Substitutions in a nanobody against a RelE/ParE family toxin

The starting design is a 123-residue nanobody that sits across the helices and a neighbouring strand of its target, a RelE/ParE family toxin from a bacterial type II toxin-antitoxin system.

Target: MRPRHKYEVKIMPHATRSLKKLNRDRELLERIDREIQSLVENPRPQGCKKLRSSKHDNLYRLRVGDWRILYAIEDDKLIVLILEVVRRDSAYIDI

Starting design: QVQLQESGGGLVQAGGSLRLSCTASGRTFSIRIMGWFRQAPGKEREFVATVRTSSGSTDYADSVKGRFTISRDNAKNTVYLQMNSLKPEDTAVYYCAASLFNVGAFPESYFYWGQGTQVTVSS

This is the structural model for those sequences.
């Protein structure tokens, strides 16, 4: 096992706007919070998927029910950037 | 859906003390962290202190450690910032902030903001 490193989570403005709209759904927010907290301990948890991008090689997604969390990992800084939260059938935002 | 209201700002002499309060109202059940940021004229908003709502754990900017104490009233959705040994460089607008997730010192990760309260420390 690798030594554990704790990452900091930075929620980017587009994601904060999306998550703010979900503040009426307590169960969904709690599920999203658990998944984000798991990224603090392990930024590549079971169930994450690395995304292919011509611009970036550090993009991932994680499913939470009908929702996806799009995020980036900066291992050298120990930061996870939460970029977007969208329903599974939505197009990804252009990064 | 969440409103934050600060109080307690004012003018104080260097070496003095001031206590800021911030009360959250609305849909507060999901607030996981509350804290304070400050902004002096011509500068970017900077982290001061945070407290996590469930664990009560706190974090401070290095510039305020030992002088400032953040605390939370469990029953009132209220956080306090006790500011002691104030210096002229503490002069700023102090903003209360809250997030639905446990985030660190990054102001862009805070979902809700108060309107700010002015703290002025005279020499």
């Amino acid at each position: 096992m690798r030594p554990r490193h704790k990452y900091e989570v930075k929620i980017m403005p587009h994601a904060t706007r999306s998550l703010k709209k979900l503040n009426r759904d307590r169960e969904l927010l709690e599920r999203i919070d658990r998944e984000i907290q798991s990224l603090v301990e392990n930024p590549r948890p079971q169930g994450c998927k690395k995304l292919r991008s011509s611009k970036h090689d550090n993009l991932y997604r994680l499913r939470v029910g009908d929702w996806r969390i799009l995020y980036a990992i900066e291992d050298d800084k120990l930061i996870v950037l939460i970029l977007e939260v969208v329903r599974r059938d939505s197009a990804y935002i252009d990064i | 859906q969440v409103q934050l209201q600060e109080s307690g700002g004012g003018l104080v002499q260097a070496g003095g003390s001031l206590r800021l309060s911030c009360t959250a109202s609305g849909r507060t059940f999901s607030i996981r962290i509350m804290g304070w940021f400050r902004q002096a004229p011509g500068k970017e908003r900077e982290f001061v202190a945070t407290v996590r709502t469930s664990s009560g754990s706190t974090d401070y900017a290095d510039s305020v450690k030992g002088r400032f104490t953040i605390s939370r009233d469990n029953a009132k959705n209220t956080v306090y910032l006790q500011m002691n040994s104030l210096k002229p460089e503490d002069t700023a607008v102090y903003y209360c902030a809250a997030s639905l997730f446990n985030v660190g010192a990054f102001p862009e990760s805070y979902f809700y903001w108060g309107q700010g309260t002015q703290v002025t420390v005279s020499s």

Numbering is sequential along each chain, not by an antibody scheme. The CDR3 loop makes most of the contacts: Phe101 lies among the target's Ile11, Leu19, Ile32, Asp33 and Ile36, Phe106 and Ser109 meet the strand from Glu8 to Ile11, and Phe111 and Tyr112 reach Lys20. The nanobody's Arg32 and Glu108 form salt bridges with target Asp33 and Lys10, respectively.

All structures and effects on binding here are computed predictions, not measurements. Each mutant is made from the best design so far and compared with it.

1. How does S30Q+S109M look for binding? Prediction: very poor; binding deteriorates sharply. Ser30 in CDR1 only grazes target Asn23 and Leu29, while Ser109 hydrogen-bonds to the backbone of target Ile11. The mutant cannot be placed reliably. Methionine may crowd the strand, but either substitution could be responsible.

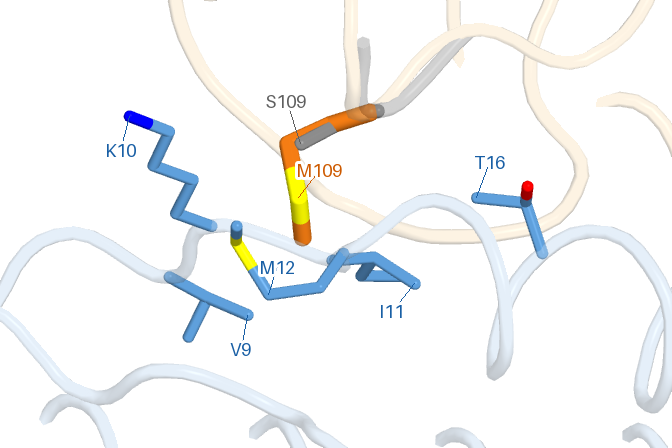
S109M overlaid on the earlier pose near target Val9 to Met12 and Thr16, with the old side chain gray, the new one orange and target residues blue. Only one of the repeated predictions is pictured each time, with dashes for its possible hydrogen bonds; a bond that most other predictions lack is treated as absent in the text.

2. What is the net effect on binding of Y112R? Prediction: a large net loss. Tyr112 rests against target Lys20 and hydrogen-bonds to Asn23; with arginine, no dependable binding arrangement emerges. Replacing a ring with a positive charge beside a lysine is plausibly unfavorable.

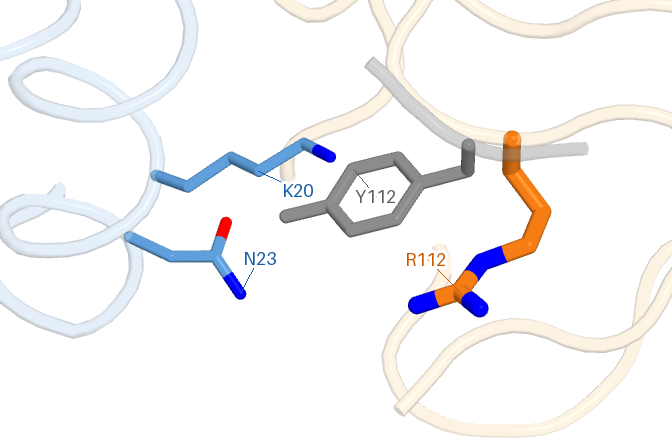
Y112R beside target Lys20 and Asn23.

3. If Y112H were built, would it beat the best design so far? Prediction: probably not; it would fall short. Histidine keeps neither of tyrosine's contacts steadily, and the nanobody's Leu100 also leaves target Asn23. The smaller ring may lack the reach.

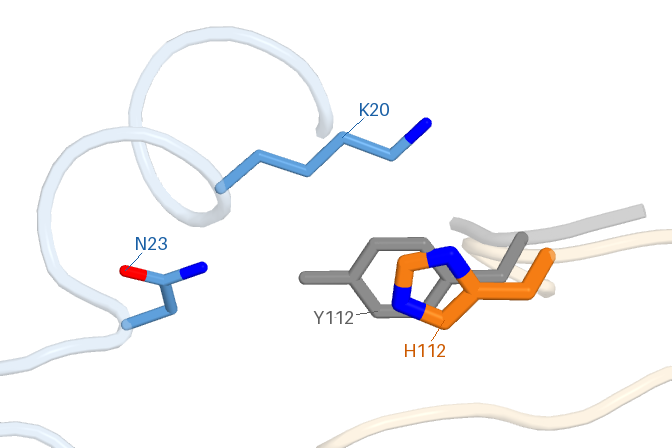
Y112H beside target Lys20 and Asn23.

4. Would you expect R32N to destabilise the complex? Prediction: yes, it is likely destabilised. The CDR1 salt bridge to target Asp33 dwindles to a glancing contact, presumably because asparagine is short and uncharged. Leu100 loses target Asn23, and a new hydrogen bond from the Asn102 backbone to target Gln37 does not appear to compensate.

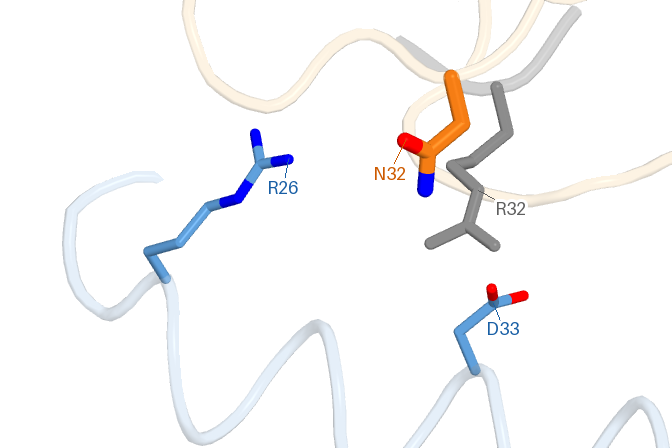
R32N near target Arg26 and Asp33.

5. Is it true that E108D leaves binding unaffected? Prediction: yes, essentially unaffected. The shorter acid gives up the packing and salt bridge with target Lys10, while its backbone hydrogen-bonds to target Thr16. The changes may offset each other, and Glu108 stays.

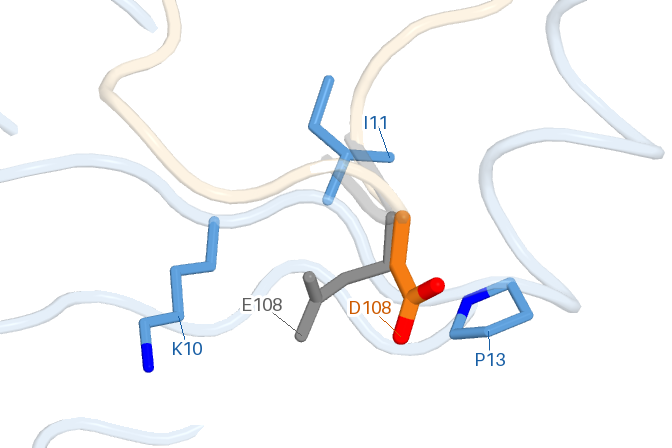
E108D near target Lys10, Ile11 and Pro13.

6. Does N102T improve binding, or is it a liability? Prediction: neither; it is neutral. Asn102 in CDR3 only brushes target Asp33 and Gln37, whereas threonine hydrogen-bonds to both through its backbone and to Asp33 through its hydroxyl. However, Tyr112 loses its bond to target Asn23, perhaps cancelling the benefit. Asn102 is kept.

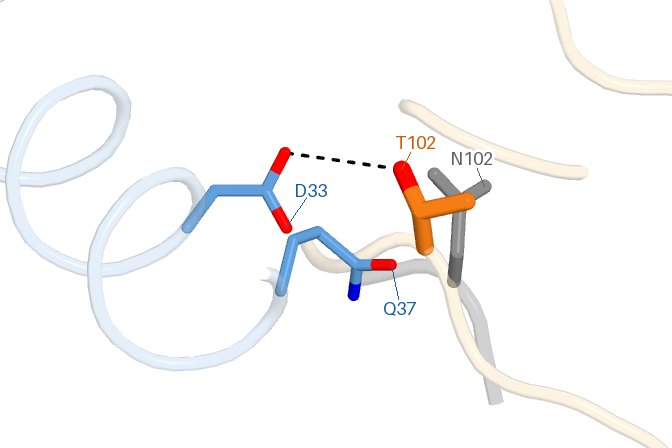
N102T beside target Asp33 and Gln37.

7. How does F111Q look for binding? Prediction: promising; binding improves. Glutamine still lies against target Thr16 and Lys20, though the Leu19 contact and the backbone hydrogen bond to Lys20 disappear. Elsewhere, Arg27 gains a hydrogen bond to the target Asn23 backbone, and Asn102 bonds to target Asp33 and Gln37. A flexible polar side chain may let the loops settle better. Gln111 is carried forward.

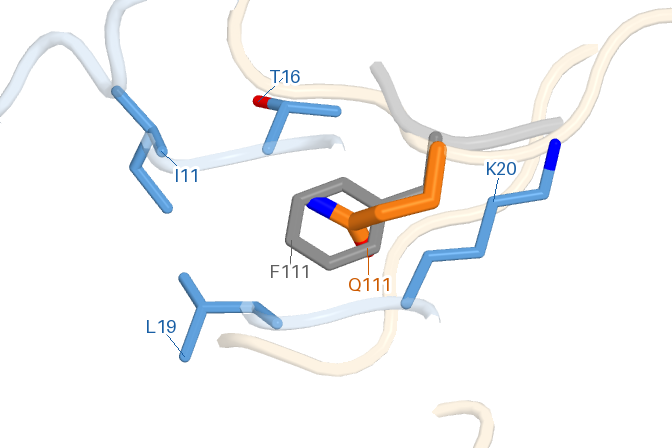
F111Q near target Ile11, Thr16, Leu19 and Lys20.

8. What does F106E do to binding overall? Prediction: it brings a net loss. Phenylalanine covers target Glu8 and Lys10; glutamate still touches Lys10 but puts a negative charge near Glu8, where repulsion is likely. Arg27 also loses its hydrogen bond to target Asn23, and Glu108 its packing against Lys10.

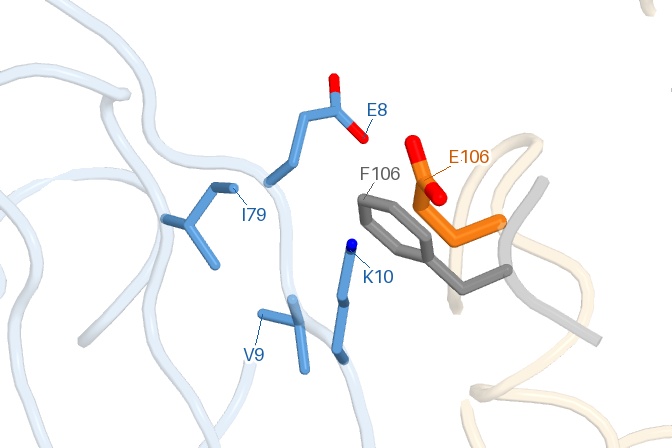
F106E near target Glu8, Val9, Lys10 and Ile79.

9. Would F106L outperform the best design so far? Prediction: most likely, yes. Leucine lies against the same target Glu8 and Lys10, so the contacts do not explain the gain. A nonpolar group does seem to suit the hydrocarbon stems of these charged residues. Leu106 is adopted.

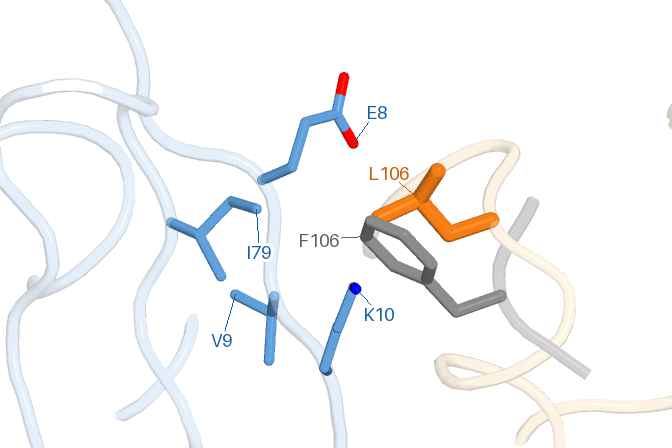
F106L near target Glu8, Val9, Lys10 and Ile79.

10. Should we expect S109L to destabilise the complex? Prediction: yes, severely. Ser109 at this stage hydrogen-bonds to the backbone of target Val9, and the mutant's position on the target becomes uncertain. Leucine has no hydroxyl to offer and is probably too bulky so near the strand.

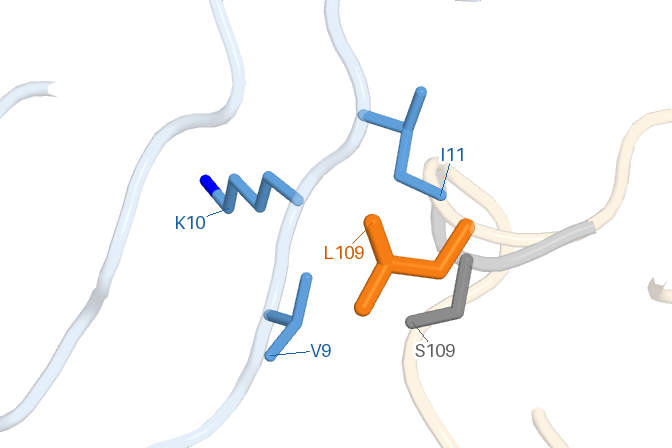
S109L overlaid on the earlier pose near target Val9, Lys10 and Ile11.

11. Does S55D leave binding as it is? Prediction: yes, essentially unchanged. Neither serine nor aspartate at this CDR2 position makes lasting contact with the target, so the added charge presumably has little to act on. Ser55 remains.

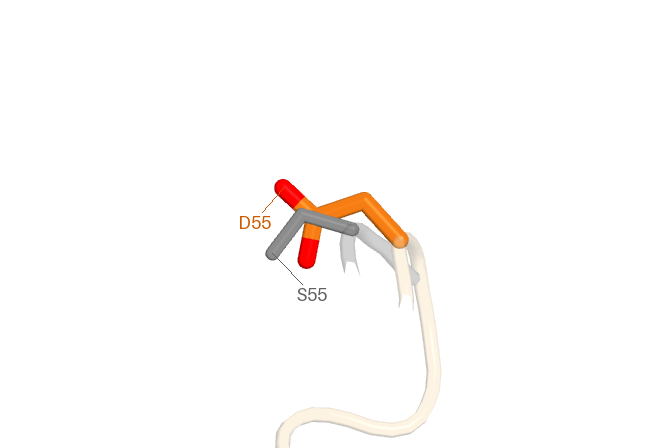
S55D, with no target residue close enough to be drawn.

12. Is F101L an improvement or a liability for binding? Prediction: it is a serious liability. Phe101 occupies the largely hydrophobic patch formed by target Ile11, Leu19, Ile32, Asp33 and Ile36, and the leucine mutant finds no convincing placement. Leucine is hydrophobic too, but its short, branched shape may fit the patch badly.

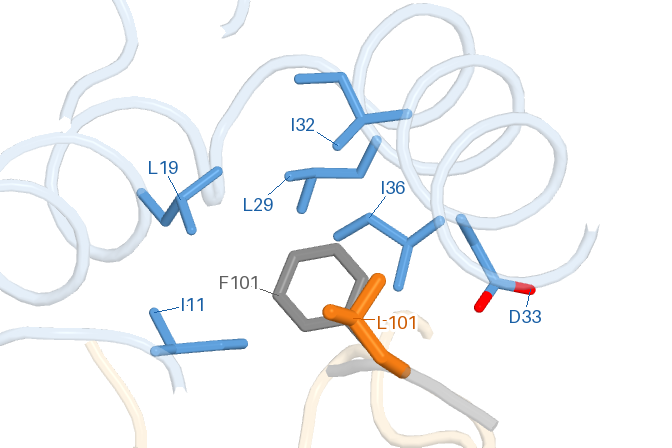
F101L overlaid on the earlier pose among target Ile11, Leu19, Leu29, Ile32, Asp33 and Ile36.

13. How does binding look with L100I? Prediction: very poor; it deteriorates greatly. Leu100 nestles against target Asn23 and Leu29, whereas isoleucine merely skims Leu19, Leu29 and Asp33. Ser30 gains a hydrogen bond to target Asn23, but Arg27 loses its hold there and Gln111 leaves Lys20. Branching nearer the backbone may upset the fit of the loop.

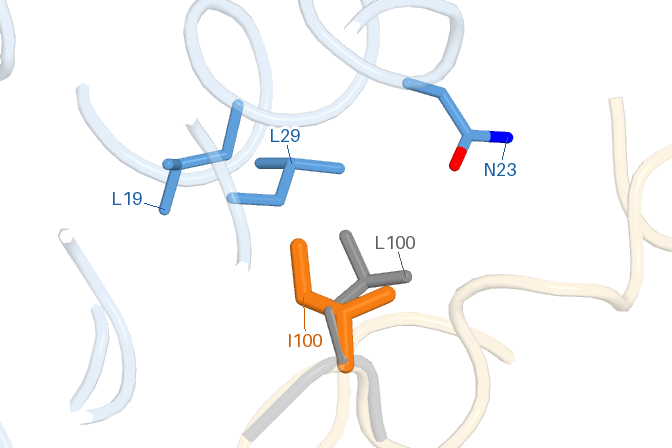
L100I near target Leu19, Asn23 and Leu29.

14. What is the net effect of I33T+F101M on binding? Prediction: a net gain. The nanobody's position 33, in CDR1, has no steady contact before or after. Met101 keeps phenylalanine's partners and adds target Leu29, while Arg32, Leu100 and Asn102 gain packing against target Glu30, Leu19 and Asp33, respectively. A long, flexible side chain may mould to the patch, but the credit cannot be separated from Thr33. Both go forward.

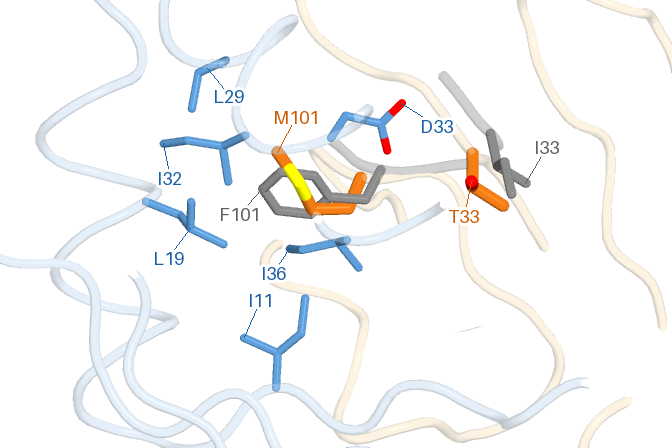
I33T+F101M, with target Ile11, Leu19, Leu29, Ile32, Asp33 and Ile36.

15. If L106F were built, would it beat the best design so far? Prediction: most likely, yes. The restored ring touches target Val9 as well as Glu8 and Lys10. Val103 gains target Ile11, and Glu108 gains the Lys10 salt bridge and Pro13 contact. Against that, Leu100 loses target Leu19, Met101 loses Ile36, and Ser109 loses its bond to Val9. Since mutant 9 favors leucine, the preference apparently depends on the surrounding residues, now including Thr33 and Met101. Phe106 is carried forward.

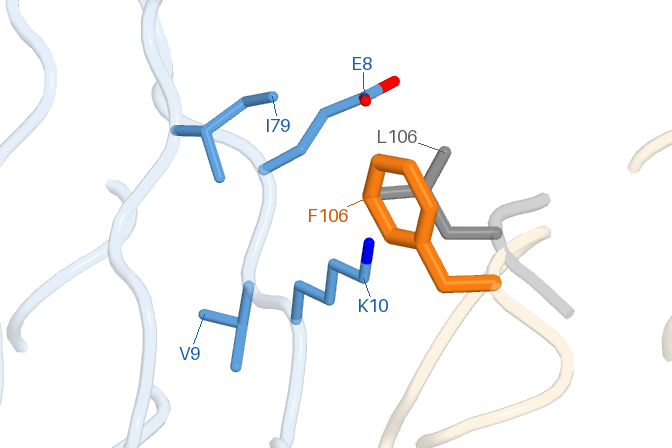
L106F near target Glu8, Val9, Lys10 and Ile79.

16. Would you expect N102A to destabilise the complex? Prediction: no, stability likely stays the same. Alanine gives up the side-chain hydrogen bond and packing with target Asp33, but keeps the backbone bonds to Asp33 and Gln37 and still touches Gln37. The backbone seems to matter most here. Asn102 stays.

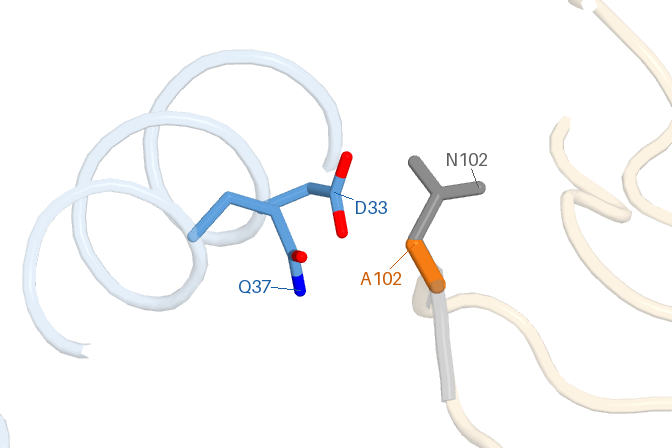
N102A beside target Asp33 and Gln37.

17. Is it true that N102K leaves binding unaffected? Prediction: yes, essentially so. Lysine keeps those backbone bonds and forms a salt bridge with target Asp33; Leu100 regains target Leu19 while Glu108 loses Pro13. The bridge may add little because Arg32 already pairs with that aspartate. Lysine is not adopted.

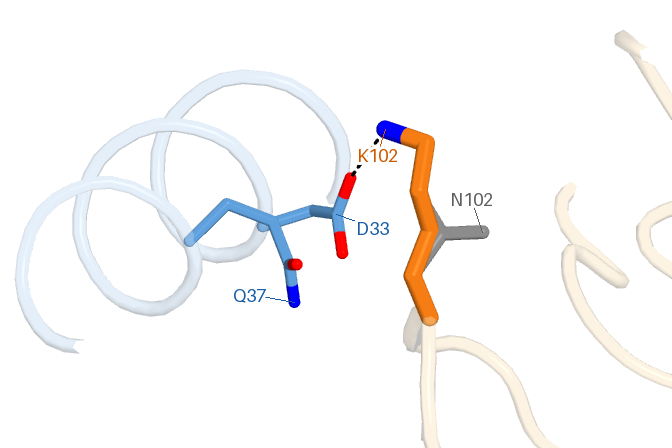
N102K beside target Asp33 and Gln37.

18. Does N102R+S109V improve binding, or is it a liability? Prediction: it is a major liability. Asn102 bonds to target Asp33 and Gln37, and Ser109 to the target Ile11 backbone; with both replaced, no trustworthy pose results. Valine is the likelier cause, given the tolerance at 102 and the result for S109L, but neither substitution is tested alone.

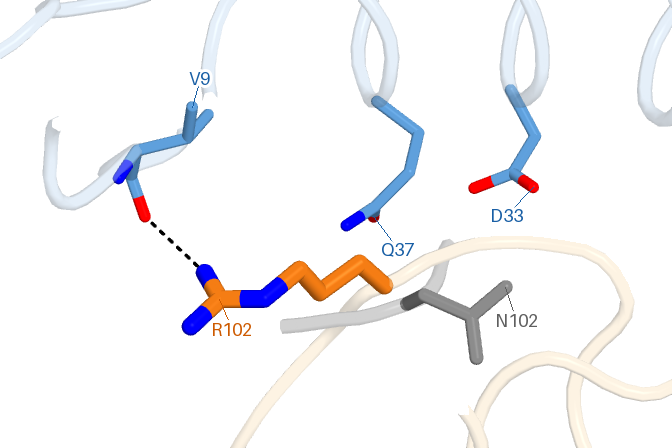
N102R near target Val9, Asp33 and Gln37.

The best design overall is mutant 15, which differs from the start by I33T+F101M+F111Q. It has a confidently modelled interface and is predicted to bind far better than the starting design.

Final design: QVQLQESGGGLVQAGGSLRLSCTASGRTFSIRTMGWFRQAPGKEREFVATVRTSSGSTDYADSVKGRFTISRDNAKNTVYLQMNSLKPEDTAVYYCAASLMNVGAFPESYQYWGQGTQVTVSS

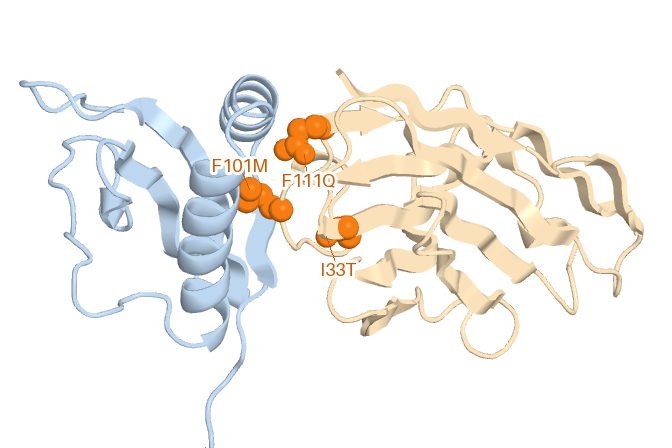
The whole final complex, with the target pale blue, the nanobody pale orange and side chains that differ from the start as orange spheres.

What does this target want from a binder? The predictions favor a CDR3 that covers the hydrophobic patch around target Ile11, Leu19 and Ile32 while gripping the adjacent strand. That means leucine at 100, methionine (tested with Thr33) or phenylalanine at 101, a nonpolar side chain at 106, and a small serine at 109 to bond with the target backbone. Around this core, they favor Arg32 paired with target Asp33, glutamine at 111 against Thr16 and Lys20, and tyrosine at 112 reaching Lys20 and Asn23.

Position 102, which appears to work through its backbone, accepts threonine, alanine or lysine, and positions 55 and 108 accept aspartate. The predictions argue against isoleucine at 100, leucine at 101, an acid at 106 beside target Glu8, bulky hydrophobic residues at 109, and giving up Arg32 or Tyr112.